Interviewer: The target is a DUF3168 domain-containing protein from Sphingomonas: MIEAKLTSLLRTVCPSVFPVNAPQGVKAPFVIYSRVSTTRLRDFDGPTGNAMPTFRVDVYALDFDLARSLASSIRKKLDGYSDDTLDDCQLVNEQDLSDLTNNVALTRINLEFKVSHKE

The starting design is a 73-residue minibinder: QNYSYEEYRDFFAALRDYFIRRMERNGDPEAVRARAREIFGGLSEEMLRGIAESLREADPGSEAYRQFLEVLQ

The predicted pose of the binder on its target:
Amino acid sequence: MIEAKLTSLLRTVCPSVFPVNAPQGVKAPFVIYSRVSTTRLRDFDGPTGNAMPTFRVDVYALDFDLARSLASSIRKKLDGYSDDTLDDCQLVNEQDLSDLTNNVALTRINLEFKVSHKE
Amino acid sequence: QNYSYEEYRDFFAALRDYFIRRMERNGDPEAVRARAREIFGGLSEEMLRGIAESLREADPGSEAYRQFLEVLQ
């Protein structure tokens, strides 16, 4: 549910969006997302049904400026986003990383979003 | 998969921002075009038109828009 919504939003920014791992042979630019943690809210009566998963969103591109453009678009799209499915989506970290795997100059920018929703 | 402008507006906006920054740094549309070819293996006419449309929506009188139209020729 929440992952499908996140995928839909990210695909408006980059057509190639995948969970967890990029398929073999996928060409840059692409976006990978994964859940890195989840906080479930409780009160004195037990679980409230609200959850706050944190998602890692990685933008990969062969050019740093292109990666920055895509990351900026993702930030503008997701930071502060809400709808019937998501109560809130909050950017909590952004980090420029380089990835020289297999001598390929593939730039990576990591964004982390805390998402609030009712389960 | 086709790249309808409405469906991929934000993708074209990201590409637009990339071209604007490269042009501001280099000032040479042909150098920007050459770099884009390296990245994408050759820009399709569909992608170029999407970028142009995004530039036109953002600031139709901008120098970046006019320079980009020259690259399309």
């Amino acid at each position: 549910m929440i992952e499908a919504k996140l995928t839909s939003l990210l695909r408006t920014v980059c057509p190639s969006v995948f969970p967890v791992n990029a398929p073999q042979g996928v060409k840059a630019p692409f976006v990978i997302y994964s859940r890195v943690s989840t906080t479930r809210l409780r009160d004195f009566d037990g679980p409230t049904g609200n959850a706050m998963p944190t998602f890692r969103v990685d933008v990969y591109a062969l050019d740093f400026d292109l990666a920055r453009s895509l990351a900026s678009s993702i930030r503008k799209k997701l930071d502060g986003y809400s709808d019937d499915t998501l109560d809130d989506c909050q950017l909590v970290n952004e980090q420029d990383l380089s990835d020289l795997t297999n001598n390929v100059a593939l730039t990576r920018i990591n964004l982390e979003f805390k998402v609030s929703h009712k389960e | 998969q086709n790249y309808s402008y409405e469906e991929y507006r934000d993708f074209f906006a990201a590409l637009r921002d990339y071209f604007i920054r490269r042009m501001e740094r280099n000032g040479d549309p042909e150098a920007v075009r050459a770099r884009a070819r390296e990245i994408f293996g050759g820009l399709s006419e569909e992608m170029l038109r999407g970028i142009a449309e995004s530039l036109r929506e953002a600031d139709p009188g901008s120098e970046a828009y006019r320079q980009f139209l020259e690259v399309l020729q």

Where do they meet?

Designer: Mostly along the binder's first helix. Its Tyr3, Tyr8 and Phe11 lie against the target's Pro15, with Phe11 and Ala14 covering target Leu70. Further along, binder Tyr18, several arginines and part of the second helix meet the target's Asp63, Asp65 and Leu66. All structures and outcomes here are computed, with no measured affinity behind them.

Interviewer: The first candidate edits the binder with Y8L and Y18N. How does it do?

Designer: It is a much poorer predicted binder, with no reliable pose. Tyr8 rests on target Pro15, while Tyr18 hydrogen-bonds to target Asp63 and lies against Asp65 and Leu66. Asparagine is probably too short to do both jobs, though either edit could be responsible.

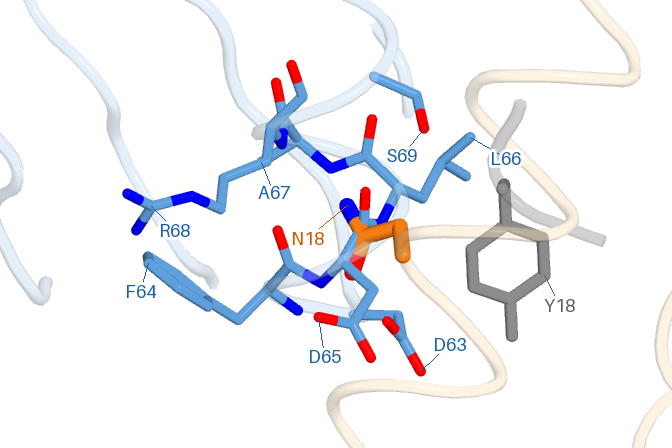
Y18N overlaid on the earlier pose near target Asp63, Asp65 and Leu66, with the old side chain gray, the new orange and the target blue. Dashes in these pictures mark polar contacts in a single prediction; the text follows the consensus of the predictions, so the two can differ.

Interviewer: What about F11R with L15M?

Designer: The pair is predicted to impair binding severely, and the pose becomes uncertain. Phe11 sits among the target's Val13, Pro15 and Leu70, a greasy patch that probably suits a charged arginine badly. Binder Leu15 only grazes target Leu66.

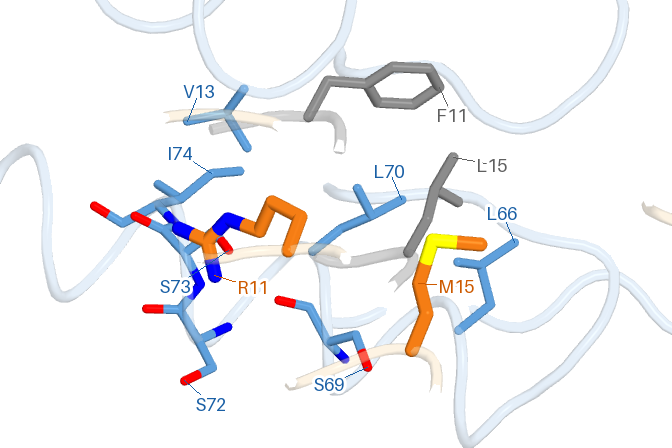
F11R and L15M overlaid on the earlier pose near target Val13, Leu66 and Leu70.

Interviewer: And Y8R with Y18R?

Designer: A large predicted loss, without a settled pose. Arginine might seem a match for the target's Asp63 and Asp65, but a flexible charged chain may not replace the flat ring of Tyr18. The ring against target Pro15 goes too.

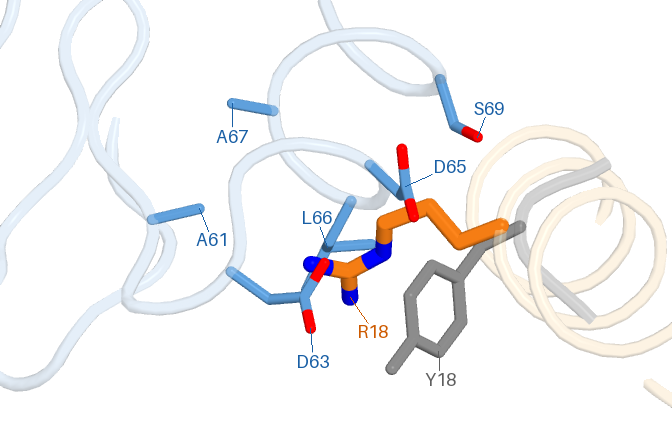
Y18R overlaid on the earlier pose near target Asp63, Asp65 and Leu66.

Interviewer: Suppose the edits are D10L and F11A.

Designer: That candidate is expected to be a far weaker binder, and its placement is unclear. Leucine cannot keep Asp10's salt bridge to target Lys77, and alanine leaves only a methyl where Phe11 covers the hydrophobic patch.

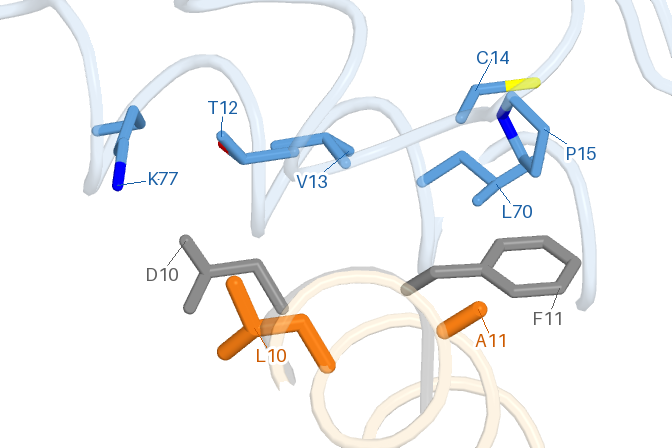
D10L and F11A overlaid on the earlier pose near target Val13, Pro15, Leu70 and Lys77.

Interviewer: How do A14N and L15H fare?

Designer: They underperform badly in silico, giving no dependable pose. Ala14 fits against the target's Ser69 and Leu70, and Leu15 is beside target Leu66. Both replacements add polar groups next to leucines, and asparagine may also need more room than alanine's spot offers.

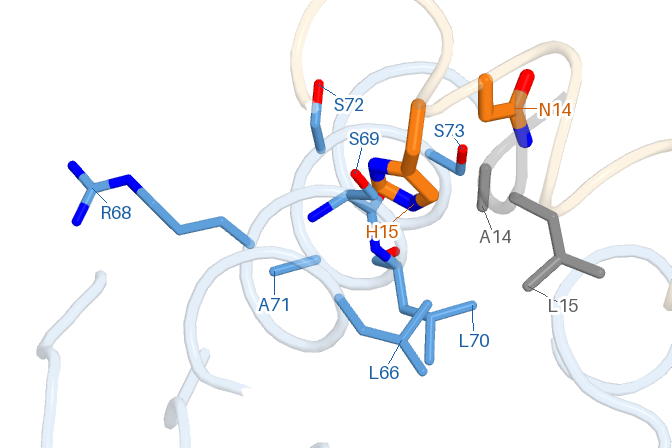
A14N and L15H overlaid on the earlier pose near target Leu66, Ser69 and Leu70.

Interviewer: What happens with L15K and F40Y?

Designer: Predicted binding falls sharply, and no pose is convincing. Phe40, in the binder's second helix, leans on target Leu66, which Leu15 just reaches. A charge and a hydroxyl around that leucine could both be costly to bury.

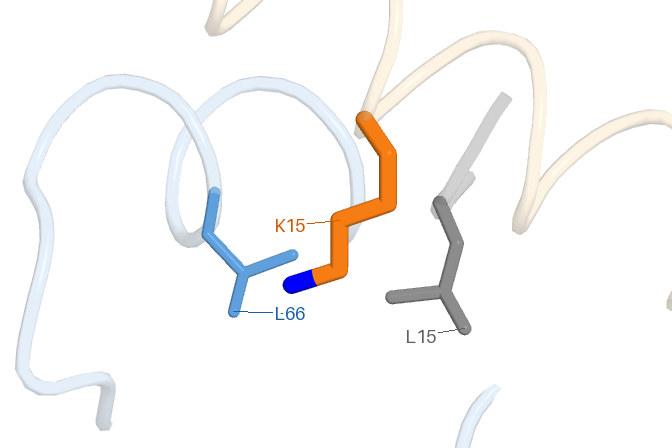
L15K overlaid on the earlier pose beside target Leu66.

Interviewer: Take F11I with R35E.

Designer: It is a far poorer predicted binder, with an uncertain pose. Arg35, in the second helix, forms a salt bridge with target Asp63, which glutamate would tend to repel. Isoleucine keeps position 11 hydrophobic but lacks the ring's breadth.

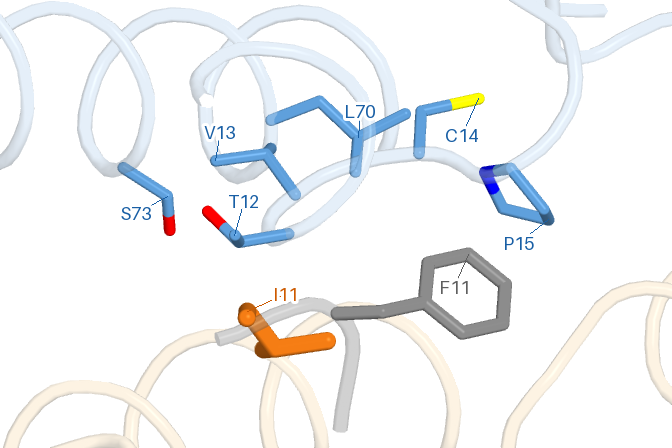
F11I near target Val13, Pro15 and Leu70.

Interviewer: And F11Y with Y18A?

Designer: A clear predicted loss, though milder than those before, again with no trustworthy pose. Alanine removes Tyr18's ring and its hydrogen bond to target Asp63. Tyrosine preserves a ring at position 11, which may soften the damage, but the pair cannot establish that.

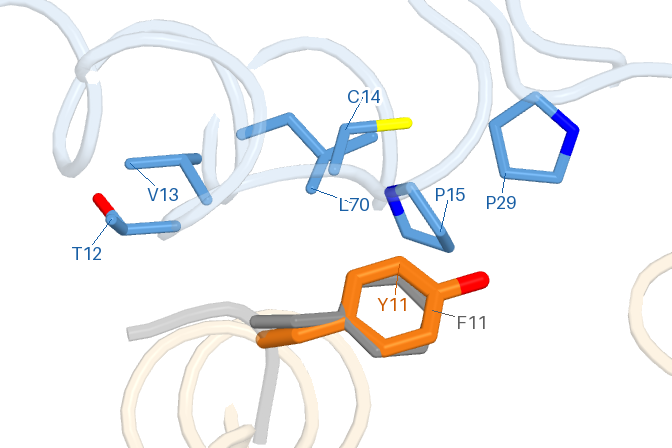
F11Y near target Val13, Pro15, Pro29 and Leu70.

Interviewer: What do F11M and Y18F do?

Designer: They are predicted to impair binding heavily, leaving the pose unresolved. Phenylalanine lacks the hydroxyl that Tyr18 offers target Asp63, and methionine trades the rigid ring beside target Pro15 for a flexible chain. Hydrophobicity alone seems insufficient at one or both positions.

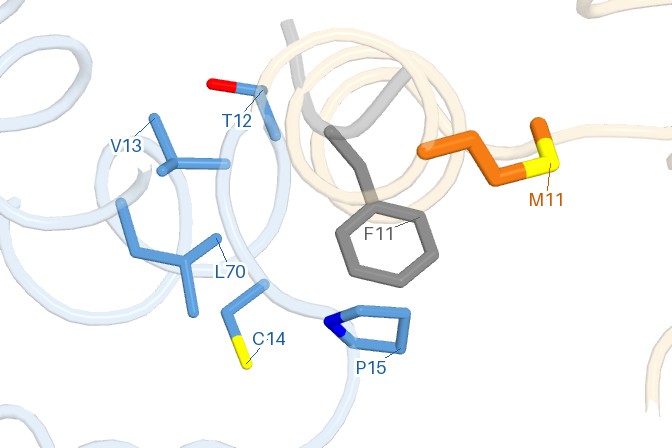
F11M overlaid on the earlier pose near target Val13, Pro15 and Leu70.

Interviewer: How about A13H and Y18I?

Designer: The candidate is expected to be a much weaker binder, and it has no reliable placement. Binder Ala13 makes no lasting contact with the target, so suspicion falls on position 18, where isoleucine offers neither a ring nor a hydrogen bond for target Asp63.

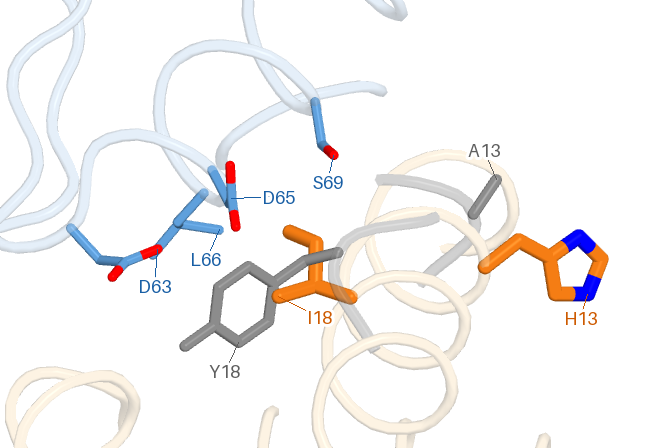
A13H and Y18I with target Asp63, Asp65, Leu66 and Ser69.

Interviewer: What of A14N paired with M23L?

Designer: It underperforms in silico, plainly though less drastically than most so far, and the pose is doubtful. Met23 has no regular target contact. Both candidates carrying A14N lose, which suggests that the close fit against target Ser69 and Leu70 favors a small side chain.

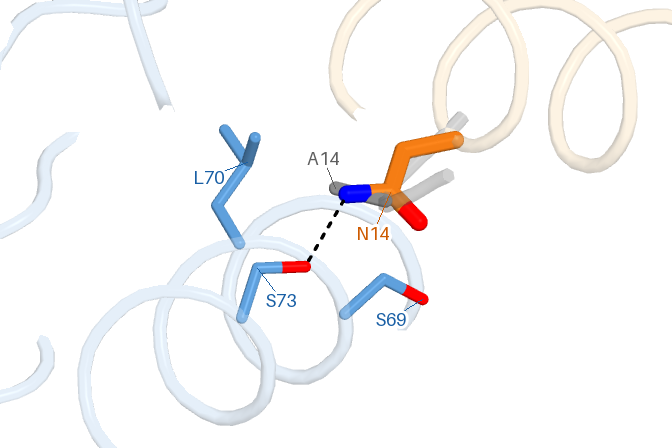
A14N near target Ser69, Leu70 and Ser73.

Interviewer: And Y8E with Y18H?

Designer: A steep predicted loss, with no clear pose. Histidine has a ring and can hydrogen-bond, but may not reach target Asp63 as Tyr18 does. Glutamate also replaces the ring on target Pro15 with a charge.

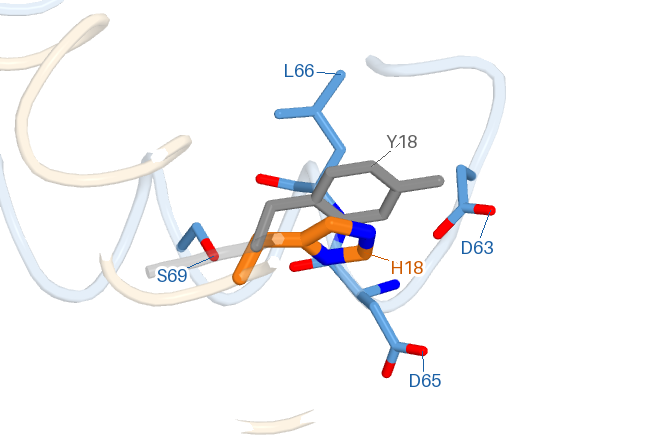
Y18H overlaid on the earlier pose near target Asp63, Asp65 and Leu66.

Interviewer: How does L15A with E38Q turn out?

Designer: It is predicted to improve binding, and becomes the best design so far, so both edits carry forward. Ala15 grazes target Leu66 as leucine did, while Gln38 newly brushes target Leu62. Binder Met47, in the third helix, gains contact with target Pro15. Binder Tyr3 leaves that proline, and Arg21 loses its hydrogen bond to target Ser69. Less bulk at position 15 may let the helices resettle, or removing a negative charge may suit the target's nearby aspartates. Neither edit can be credited alone.

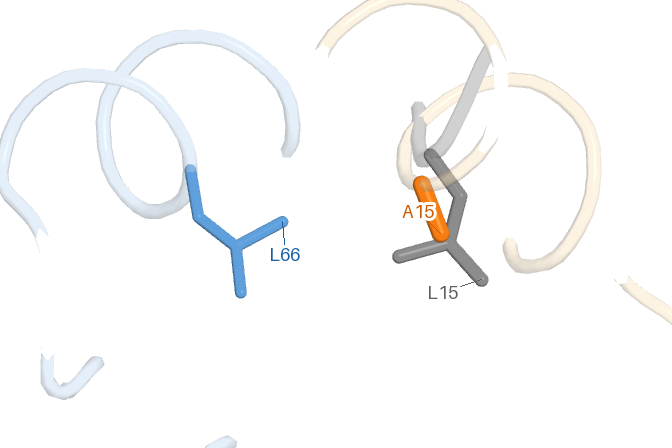
L15A beside target Leu66.

Interviewer: On that design, what about F11V and R25Y?

Designer: It is a much poorer predicted binder, and the pose is no longer dependable. Phe11 now also reaches the target's Cys14 and Pro29, a spread that valine is probably too small to cover. Tyrosine gives up Arg25's salt bridge to target Asp65.

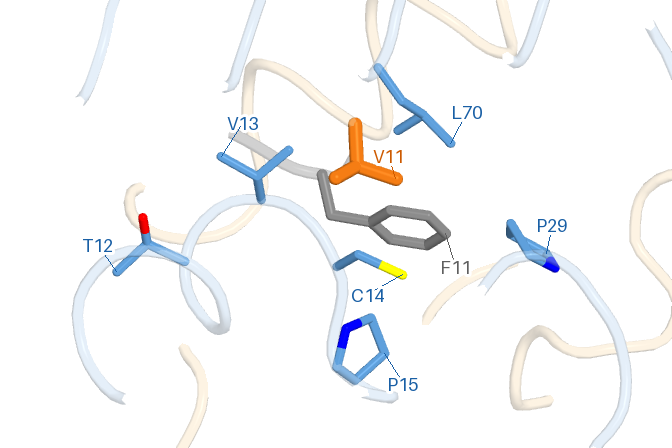
F11V near target Val13, Cys14, Pro15, Pro29 and Leu70.

Interviewer: And Y8H with I39V?

Designer: A large predicted gain, making this the best design so far, with both edits kept. His8 rests on target Pro15 as tyrosine did. In the second helix, Val39 holds isoleucine's contact with target Asp63 and adds Leu66, and binder Arg35 picks up packing against Asp63. The smaller side chains may allow closer seating, but these modest shifts do not fully explain so large a gain.

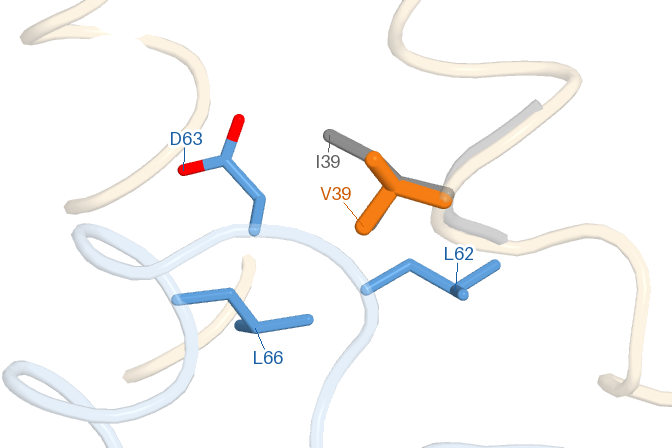
I39V near target Leu62, Asp63 and Leu66.

Interviewer: What comes of R35K and G42A?

Designer: They underperform the best design so far by a wide margin in silico. Lys35 retains the salt bridge to target Asp63 but loses arginine's hydrogen bond to the backbone of target Leu62, and binder Val39 loses contact with Asp63. In the binder's loop, Ala42 presses on target Lys27, which glycine only skimmed. Arginine's branched tip may matter beyond its charge, or the loop may need glycine's flexibility.

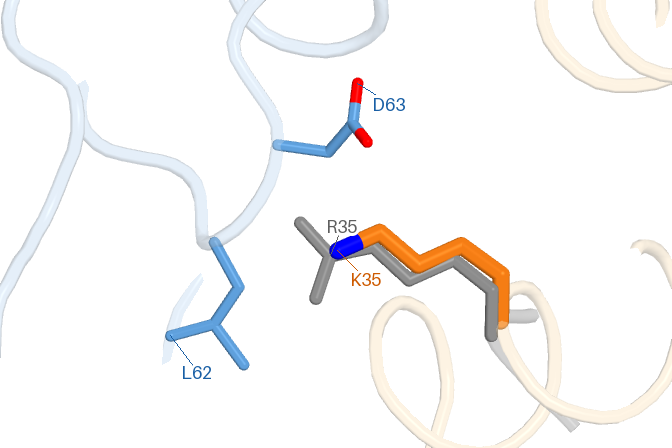
R35K near target Leu62 and Asp63.

Interviewer: How about E7L with H8E?

Designer: That is expected to be a weaker binder. Leu7 only brushes the target's Arg11 and Thr12, as glutamate did. Glu8 hardly reaches target Pro15, where histidine sat firmly, and a new contact between binder Val39 and target Leu62 does not compensate. This fits a preference for a ring against the proline, although losing the negative charge near target Arg11 could contribute.

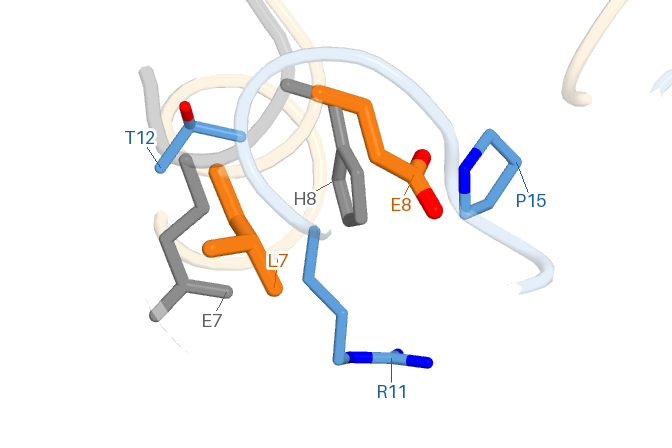
E7L and H8E near target Arg11, Thr12 and Pro15.

Interviewer: And Y18K with R35V?

Designer: The pair is predicted to impair binding greatly, with no credible pose. Tyr18 and Arg35 both hold target Asp63. Valine cannot make arginine's salt bridge or its hydrogen bond to target Leu62, and lysine's charge apparently does not make up for the losses.

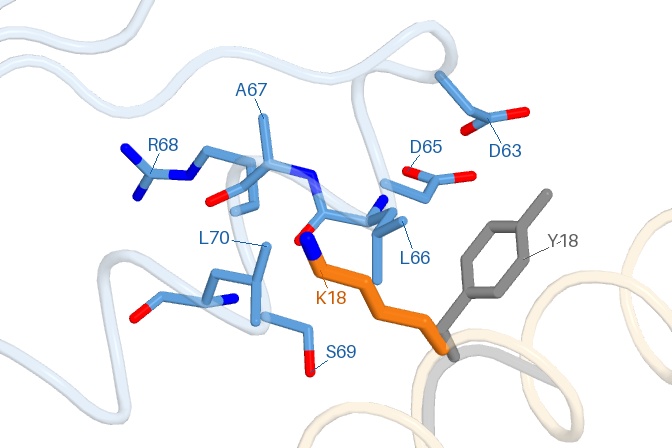
Y18K overlaid on the earlier pose near target Asp63, Asp65 and Leu66.

Interviewer: What if Y18K comes with G42W?

Designer: Another large predicted loss, and the pose is uncertain. Arg35 stays, but Tyr18's ring is gone, and tryptophan may crowd the loop where glycine skims the target's Lys27 and Ala28.

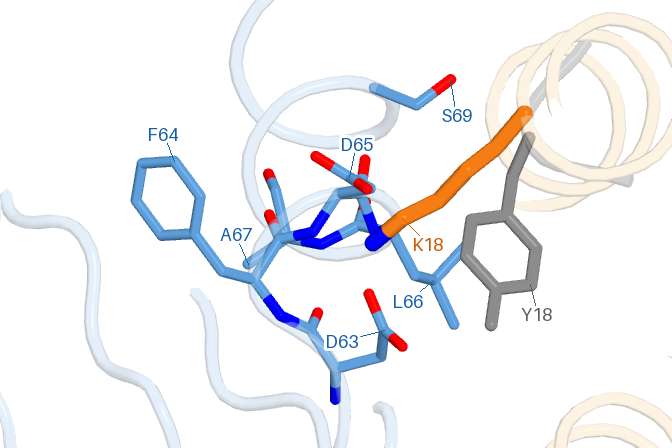
Y18K overlaid on the earlier pose, with target Asp63, Asp65, Leu66 and Ser69.

Interviewer: Which design is best overall?

Designer: The one carrying Y8H, L15A, E38Q and I39V. It is a far better predicted binder than the start, with a confidently modelled interface. Its sequence is: QNYSYEEHRDFFAAARDYFIRRMERNGDPEAVRARARQVFGGLSEEMLRGIAESLREADPGSEAYRQFLEVLQ

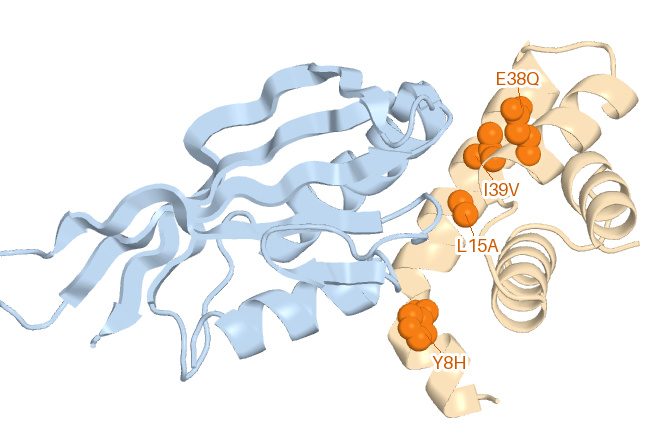
The final complex, with the target pale blue, the binder pale orange and the side chains that differ from the start as orange spheres.

Interviewer: So what does this target want from a binder?

Designer: The predictions favor two anchors on the first helix. Phe11 covers the target's Val13, Cys14, Pro15, Pro29 and Leu70, with a backbone hydrogen bond to Thr12. Tyr18 lies across the target's Asp63, Asp65 and Leu66, hydrogen-bonding to Asp63. Every candidate replacing either is a predicted loss.

Around them, the predictions favor a ring at binder position 8 and Met47 against target Pro15, small residues at binder positions 14 and 15, and Val39 and Phe40 against target Leu66. Charges pair up as well: binder Arg22 and Arg35 with target Asp63, binder Arg25 with target Asp65, and binder Asp10 with target Lys77. Neutral Gln38 and loop Gly42 complete the favored design.

They disfavor charges on the hydrophobic patches, shorter or ringless anchors, replacing Arg35, and added bulk at positions 14 and 42. Since every edit comes with a partner, each preference for a single position remains an inference.